# Shaping a minibinder for carbon monoxide dehydrogenase subunit G

One phenylalanine stands out on carbon monoxide dehydrogenase subunit G from Pseudomonadota: it lies on a strand, surrounded by side chains of our 72-residue starting binder. All structures and outcomes here are computed, and no binding has been measured.

Target sequence: MDLTGSYTIPAKQSAVWAALNDPDILKECIPGCETLSMLSETEFAATIVAKIGPLKARFTGRVELSEIDPDNGYRIRGEGSGGVAGFAKGGARVHLQGAGDGTVLTYEIEAQISGKLAQLGSRLITGVVNSMAEKFFTTLVSKVTLGGPTEDGSSNA

Starting binder: SEKEEAMLTIYLLAMFLAEIFARHGNFKAEIEYEDLTFSHRIRKSENEEDLERRIEEFSEALIRFFEAIEAQ

Backbone model:
Amino acid sequence: MDLTGSYTIPAKQSAVWAALNDPDILKECIPGCETLSMLSETEFAATIVAKIGPLKARFTGRVELSEIDPDNGYRIRGEGSGGVAGFAKGGARVHLQGAGDGTVLTYEIEAQISGKLAQLGSRLITGVVNSMAEKFFTTLVSKVTLGGPTEDGSSNA
Amino acid sequence: SEKEEAMLTIYLLAMFLAEIFARHGNFKAEIEYEDLTFSHRIRKSENEEDLERRIEEFSEALIRFFEAIEAQ
């Protein structure tokens, strides 16, 4: 199953990429994320605890930063549209394209869902994906712009 | 159902986080539903092919766990 979407972000591509690799920003963007700890200038650990319906999930990761640039902080992999594309297959892919003062972010979600989960049907799966993407990207936009979202008070049918 | 939406949401979140953390270091997922528990660890990957394989193994294990939840 393939789902796609796009966002126009009023921030430079490098800023959007930096945000996508910033654990503090990701903590704010990820549903149910609760804690993040810096262990040193070059190392951090994250614990994400999500309580969703009857399920409780705990995700733990530890990362050592190896490309630290004191003038720009943390160095981000990739700088062009091709270099920032593609988290692994079978998951989500994010592609960034610079556009003037902003960035067009496109995403592709390939869900290889089998068994009982596949029986949920495309409508429910699309709804869950869209909800998660909306929460993630609206928070991301807020963080990279710091001025909040553009006004959007009308429905776009 | 609410249980099915929660499983799907957790699955998608788990895949997203695995992509971030497994690329850079150790990643562990622990999921609980009543008496059922799930635990899976992905060590640091050496290359893109290794990462893809490990994430696919994680996905398959998680799907089996969710199938066990539905069988209850």

The binder's first helix lies against the target, and its first strand pairs with a target strand. Residues belong to the binder unless marked as the target's. Each mutant is built on the running best, and its mutations carry forward only if it takes that place.

## I20A and E32D

Helix residue I20 grazes target F87, while strand residue E32 shares a backbone hydrogen bond with target K56. Which binds more tightly, the I20A/E32D mutant or the running best?

Prediction: Neither; they look equivalent. A20 rests against target F87, and D32 keeps the backbone bond, which needs no particular side chain.

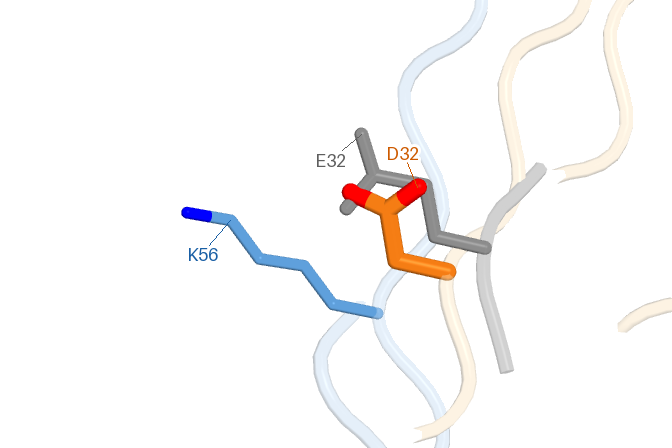
E32D beside target K56, with the old side chain gray, the new one orange and target residues blue. Throughout, dashed lines are the polar contacts of just the one model drawn; the discussion ignores those that don't recur across predictions.

## F16M and L17A

In the first helix, F16 brushes target I30, and L17 contacts target I48 and F59. Do F16M and L17A make the binder stick better?

Prediction: No, binding stays roughly level. M16 finds no steady partner, and A17 retains only target F59, suggesting that bulk here is dispensable in this pose.

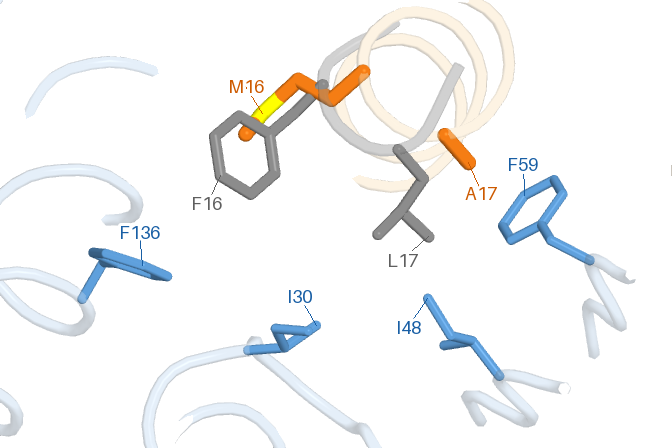
F16M and L17A with target I30, I48, F59 and F136.

## Y11Q and I63R

Y11 in the first helix skims target Q112 and I113; I63 in the second meets target S114. With Y11Q and I63R, how would affinity compare?

Prediction: Higher, giving a new running best. Q11 grazes target L117 and L120, and R63 has no steady contact. The binder shifts, bringing L12, M15 and F16 against target I125, L117 and A111 respectively. This hydrophobic repacking may explain the gain, though neither mutation can be credited alone.

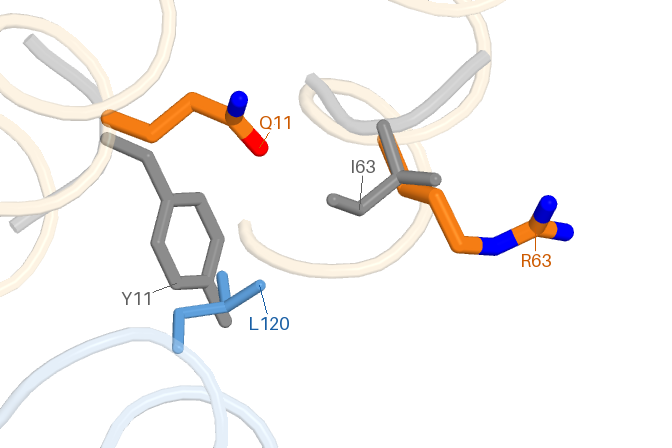
Y11Q and I63R with target L120, the old binder overlaid on the new pose.

## A29G and E32M

On the strand, A29 touches target F59, and E32 pairs with target K56. What should we expect from A29G and E32M?

Prediction: Likely comparable binding. G29 only skims target R58 and F59, while M32 keeps the backbone bond and leans on target K56, perhaps compensating.

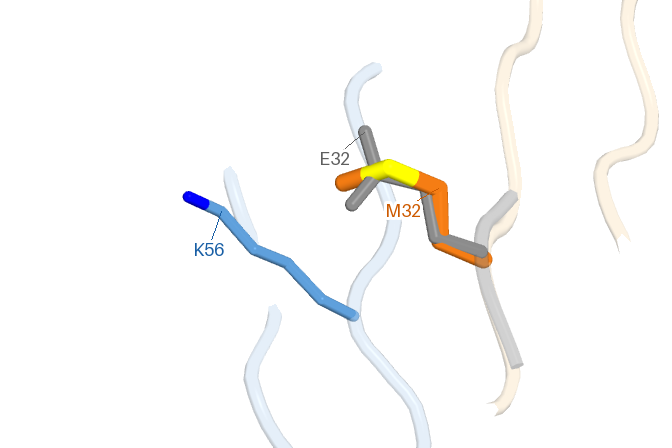
E32M beside target K56.

## E19Y and H24S

Helix residue E19 grazes target K89, Q112 and S114. H24 contacts target V63, E64 and R77 and hydrogen-bonds to the backbone of target R77 and G78. Are E19Y and H24S an improvement?

Prediction: No, neither better nor worse. S24 loses those bonds and touches target R62; Y19's ring meets target A88 and K89, possibly offsetting the loss.

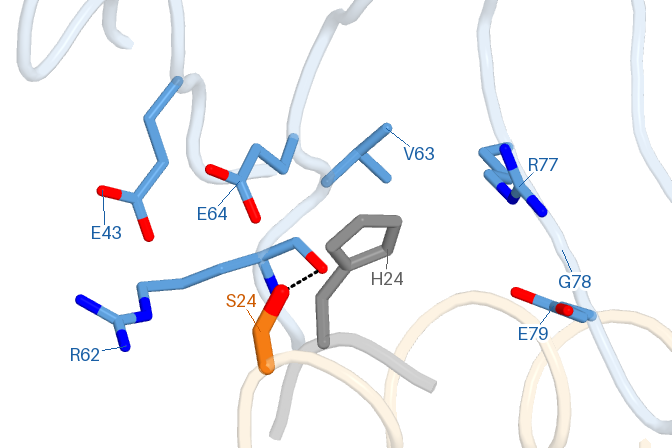
H24S with target R62 to E64 and R77 to E79.

## H24V and R41E

H24 bonds to the target loop at R77; R41, on the second strand, has no steady partner. Which binds more tightly, the H24V/R41E mutant or the running best?

Prediction: They look alike. V24 trades the loop bonds for packing and a backbone bond with target R62, perhaps an even exchange. E41 stays clear of the target.

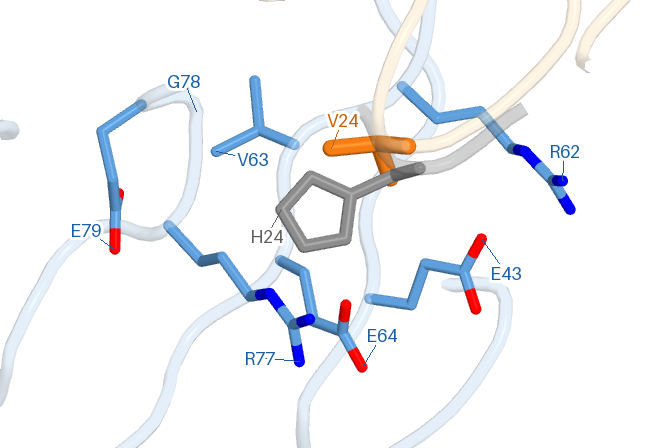
H24V with target R62 to E64 and R77 to E79.

## L8A and M15R

Along the first helix, L8 meets target L120 and L124, and M15 meets target L117. Do L8A and M15R strengthen binding?

Prediction: No, it changes little. A8 keeps only target L120, but R15 hydrogen-bonds to target S114 and F16 reaches target I109, which may balance the lost packing.

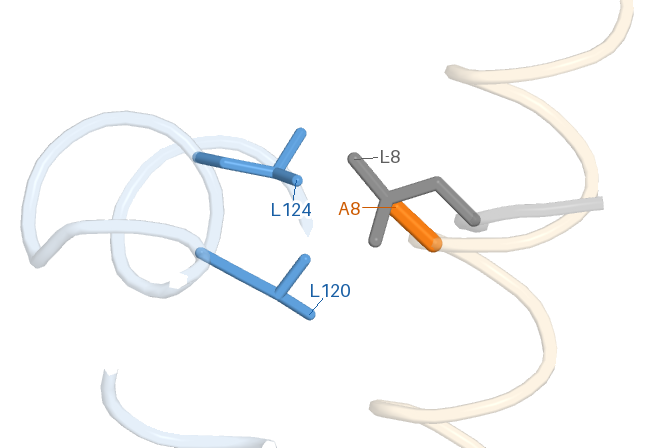
L8A with target L120 and L124.

## T9K

Helix residue T9 sits against target I52 and V128. Imagine changing only T9K: how would affinity compare?

Prediction: Roughly unchanged. K9 keeps both partners, probably because lysine's hydrocarbon stem can pack much as threonine's methyl does.

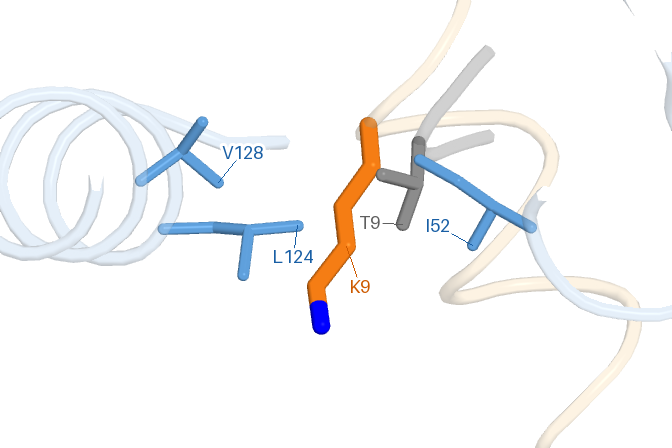
T9K with target I52, L124 and V128.

## H24Q and E56D

H24 lies against target V63, E64 and R77, while E56 in the second helix brushes target K116. What outcome is expected for H24Q and E56D?

Prediction: Likely similar binding. Q24 contacts target R62 through E64, and its hydrogen bond to the latter may replace histidine's. D56 still only brushes target K116.

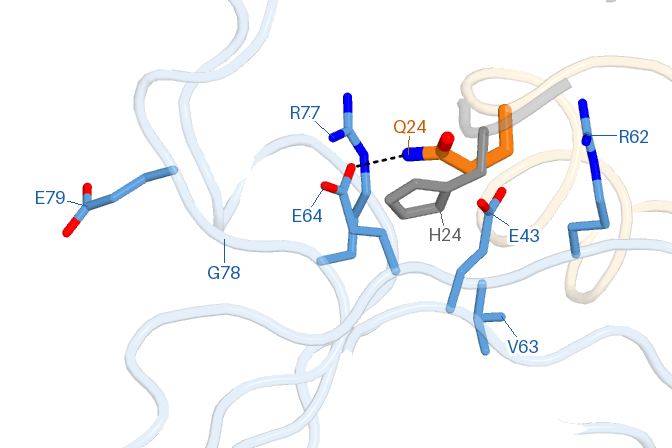
H24Q with target R62 to E64 and R77 to E79.

## T9M and E32Y

T9 touches target I52 and V128, and E32 pairs with target K56. Does the T9M/E32Y mutant improve binding?

Prediction: No, nor does it weaken it. M9 keeps both partners, and Y32 adds packing on target K56 to the backbone bond. Both positions seem accommodating.

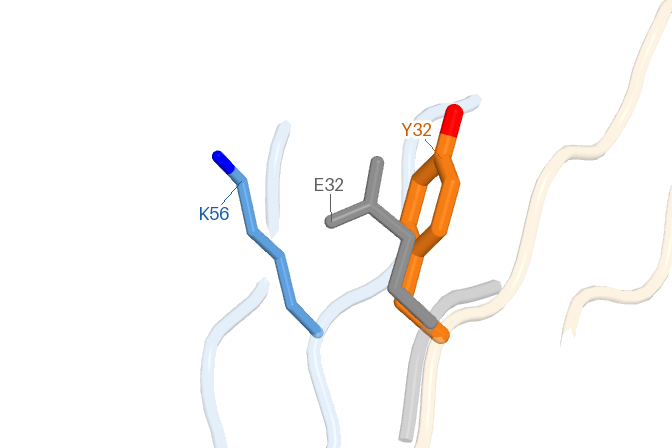
E32Y beside target K56.

## K28T and K44Y

Strand residue K28 shares a backbone bond with target T60; loop residue K44 has no steady contact. Which binds more tightly, the K28T/K44Y mutant or the running best?

Prediction: The mutant, which becomes the running best. T28 keeps the bond, Y44 grazes target S81, and I20 gains target G90. Threonine's preference for strands may steady the pairing, but the two mutations' contributions cannot be separated.

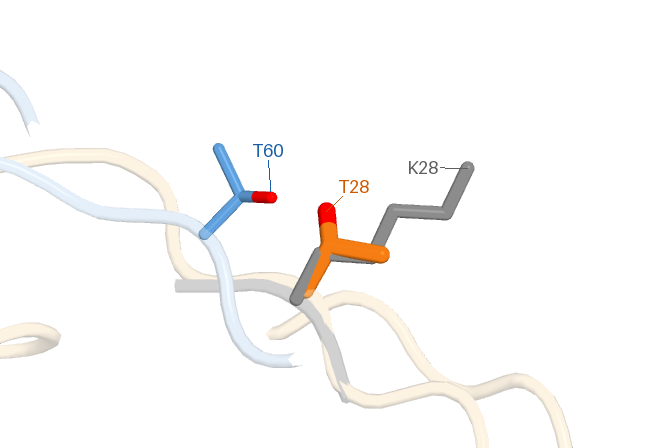
K28T beside target T60.

## L12Y and I20R

In the first helix, L12 nestles against target L117, G121, L124 and I125, and I20 against target G90. Do L12Y and I20R help the binder stick?

Prediction: No, binding worsens. Y12 contacts target I113, I125 and V129; R20 touches target G78 and hydrogen-bonds to target G90's backbone. F16 loses target V129 and F21 loses target I48, so either larger side chain may be disturbing the packing.

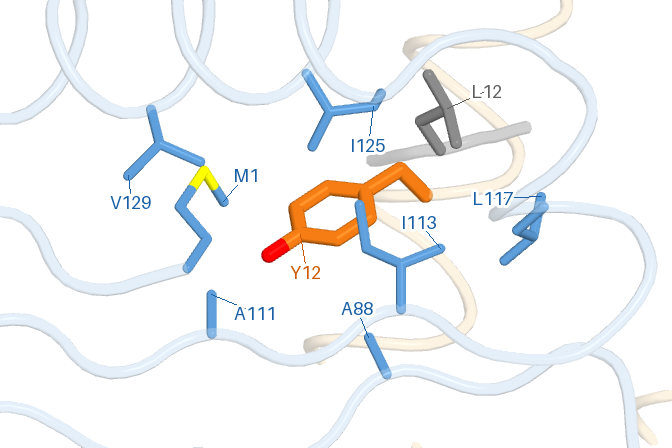
L12Y with target residues including I113, L117, I125 and V129.

## H24V

H24 now contacts target R62 through E64, with hydrogen bonds to target R62, E64 and R77. How would affinity compare with H24V alone?

Prediction: Lower. V24 touches target R62, E64 and G78 without those bonds, and I20 loses target G90. Valine was tolerated alongside R41E in an earlier design, where it bonded to target R62, so the cost seems to depend on context.

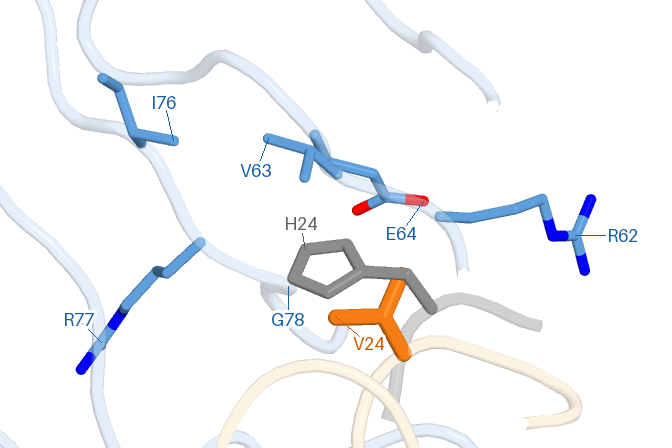
H24V with target R62 to E64 and I76 to G78.

## R23Y and E32I

Helix residue R23 hydrogen-bonds to target G78's backbone and contacts target E79 and the like-charged K89. E32 pairs with target K56. What should we expect from R23Y and E32I?

Prediction: Likely impaired binding. Y23 retains only packing on target G78, while I32 keeps the backbone bond. Losing arginine's polar contacts is the likelier cause, since position 32 has tolerated other changes, but neither mutation is isolated.

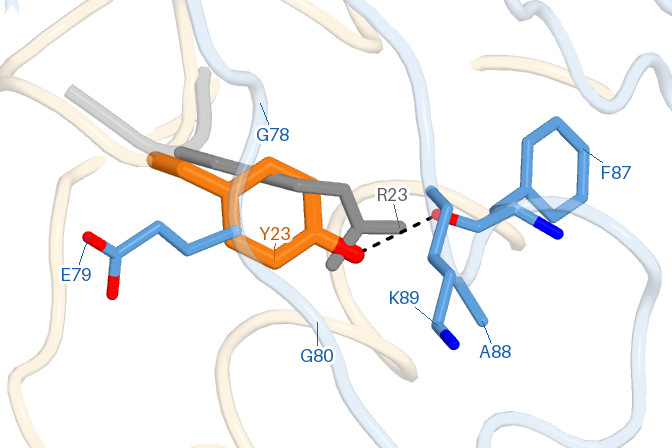
R23Y with target G78, E79 and K89 among its neighbors.

## F16Q

Helix residue F16 now rests against target I109, A111 and V129. Is F16Q an improvement?

Prediction: No, a regression. Q16 has no steady contact, and L12 and I20 lose partners. A polar amide probably suits this hydrophobic patch poorly. Methionine's earlier tolerance came before the shift, when F16 was scarcely engaged.

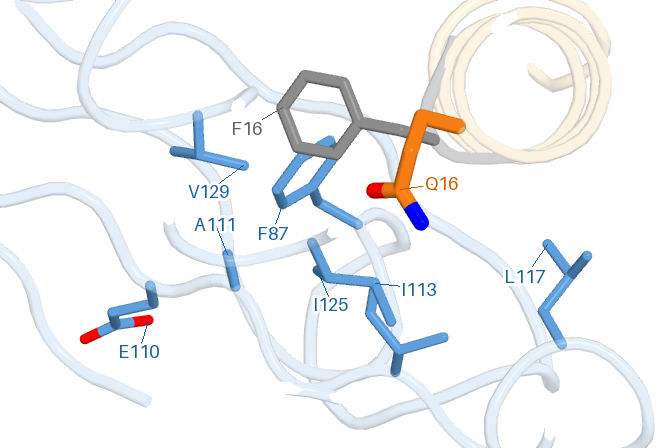
F16Q with target residues including A111, I113 and V129.

## L12I

L12 contacts target L117, G121, L124 and I125. Which binds more tightly, the L12I mutant or the running best?

Prediction: The mutant, so it becomes the running best. I12 meets target L120, L124, I125 and V128, and L17 regains target I48. Size and hydrophobicity are conserved, so isoleucine's branching probably fits the target helix better.

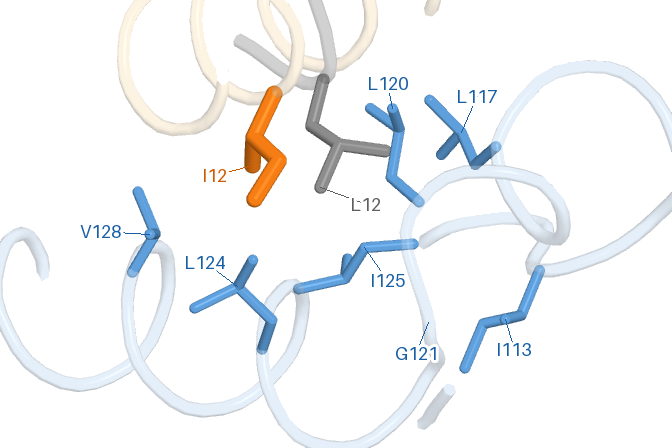
L12I with target residues including L120, L124, I125 and V128.

## F27Y

Strand residue F27 lies against target F59. Does F27Y make the binder hold on better?

Prediction: No, binding stays about where it is. Y27 keeps the aromatic contact, and its hydroxyl apparently adds little.

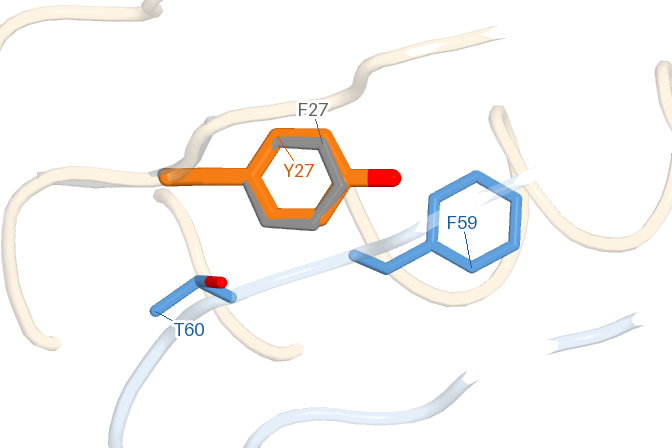
F27Y with target F59 and T60.

## E19Q and R63D

E19 in the first helix skims target K89 and G90; R63 in the second has no steady partner. With E19Q and R63D, how would affinity compare?

Prediction: Comparable. Q19 hydrogen-bonds to target Q112's backbone and D63 touches target K116, while I12 loses target L120. These changes may cancel out.

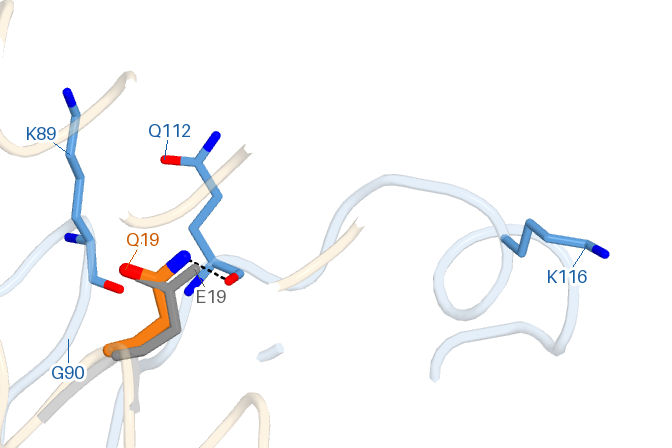
E19Q with target K89, G90, Q112 and K116.

## What this target wants

The best design carries Y11Q, L12I, K28T, K44Y and I63R, and is predicted to bind far better than the starting binder, with a confidently modelled interface.

Final binder: SEKEEAMLTIQILAMFLAEIFARHGNFTAEIEYEDLTFSHRIRYSENEEDLERRIEEFSEALRRFFEAIEAQ

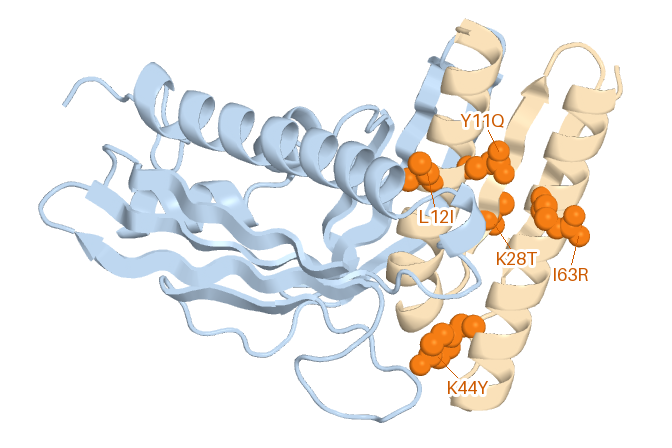
The final complex, with the target pale blue, the binder pale orange and side chains changed from the start as orange spheres.

The predictions favor a hydrophobic first helix: isoleucine at 12 against target L120 to V128, phenylalanine at 16 against target I109, A111 and V129, and nonpolar residues at 13, 14 and 17 joining strand residue F27 around target F59. Toward the helix's end, they favor hydrogen-bonding side chains, H24 and probably R23, by the target loop at R77 and G78.

Strand positions 28, 30 and 32 pair with target T60, R58 and K56 through the backbone. Positions 9 and 32 appear to accept varied side chains, and 27 either phenylalanine or tyrosine. In the final pose, the predictions argue against glutamine at 16, valine at 24, and the combinations L12Y/I20R and R23Y/E32I.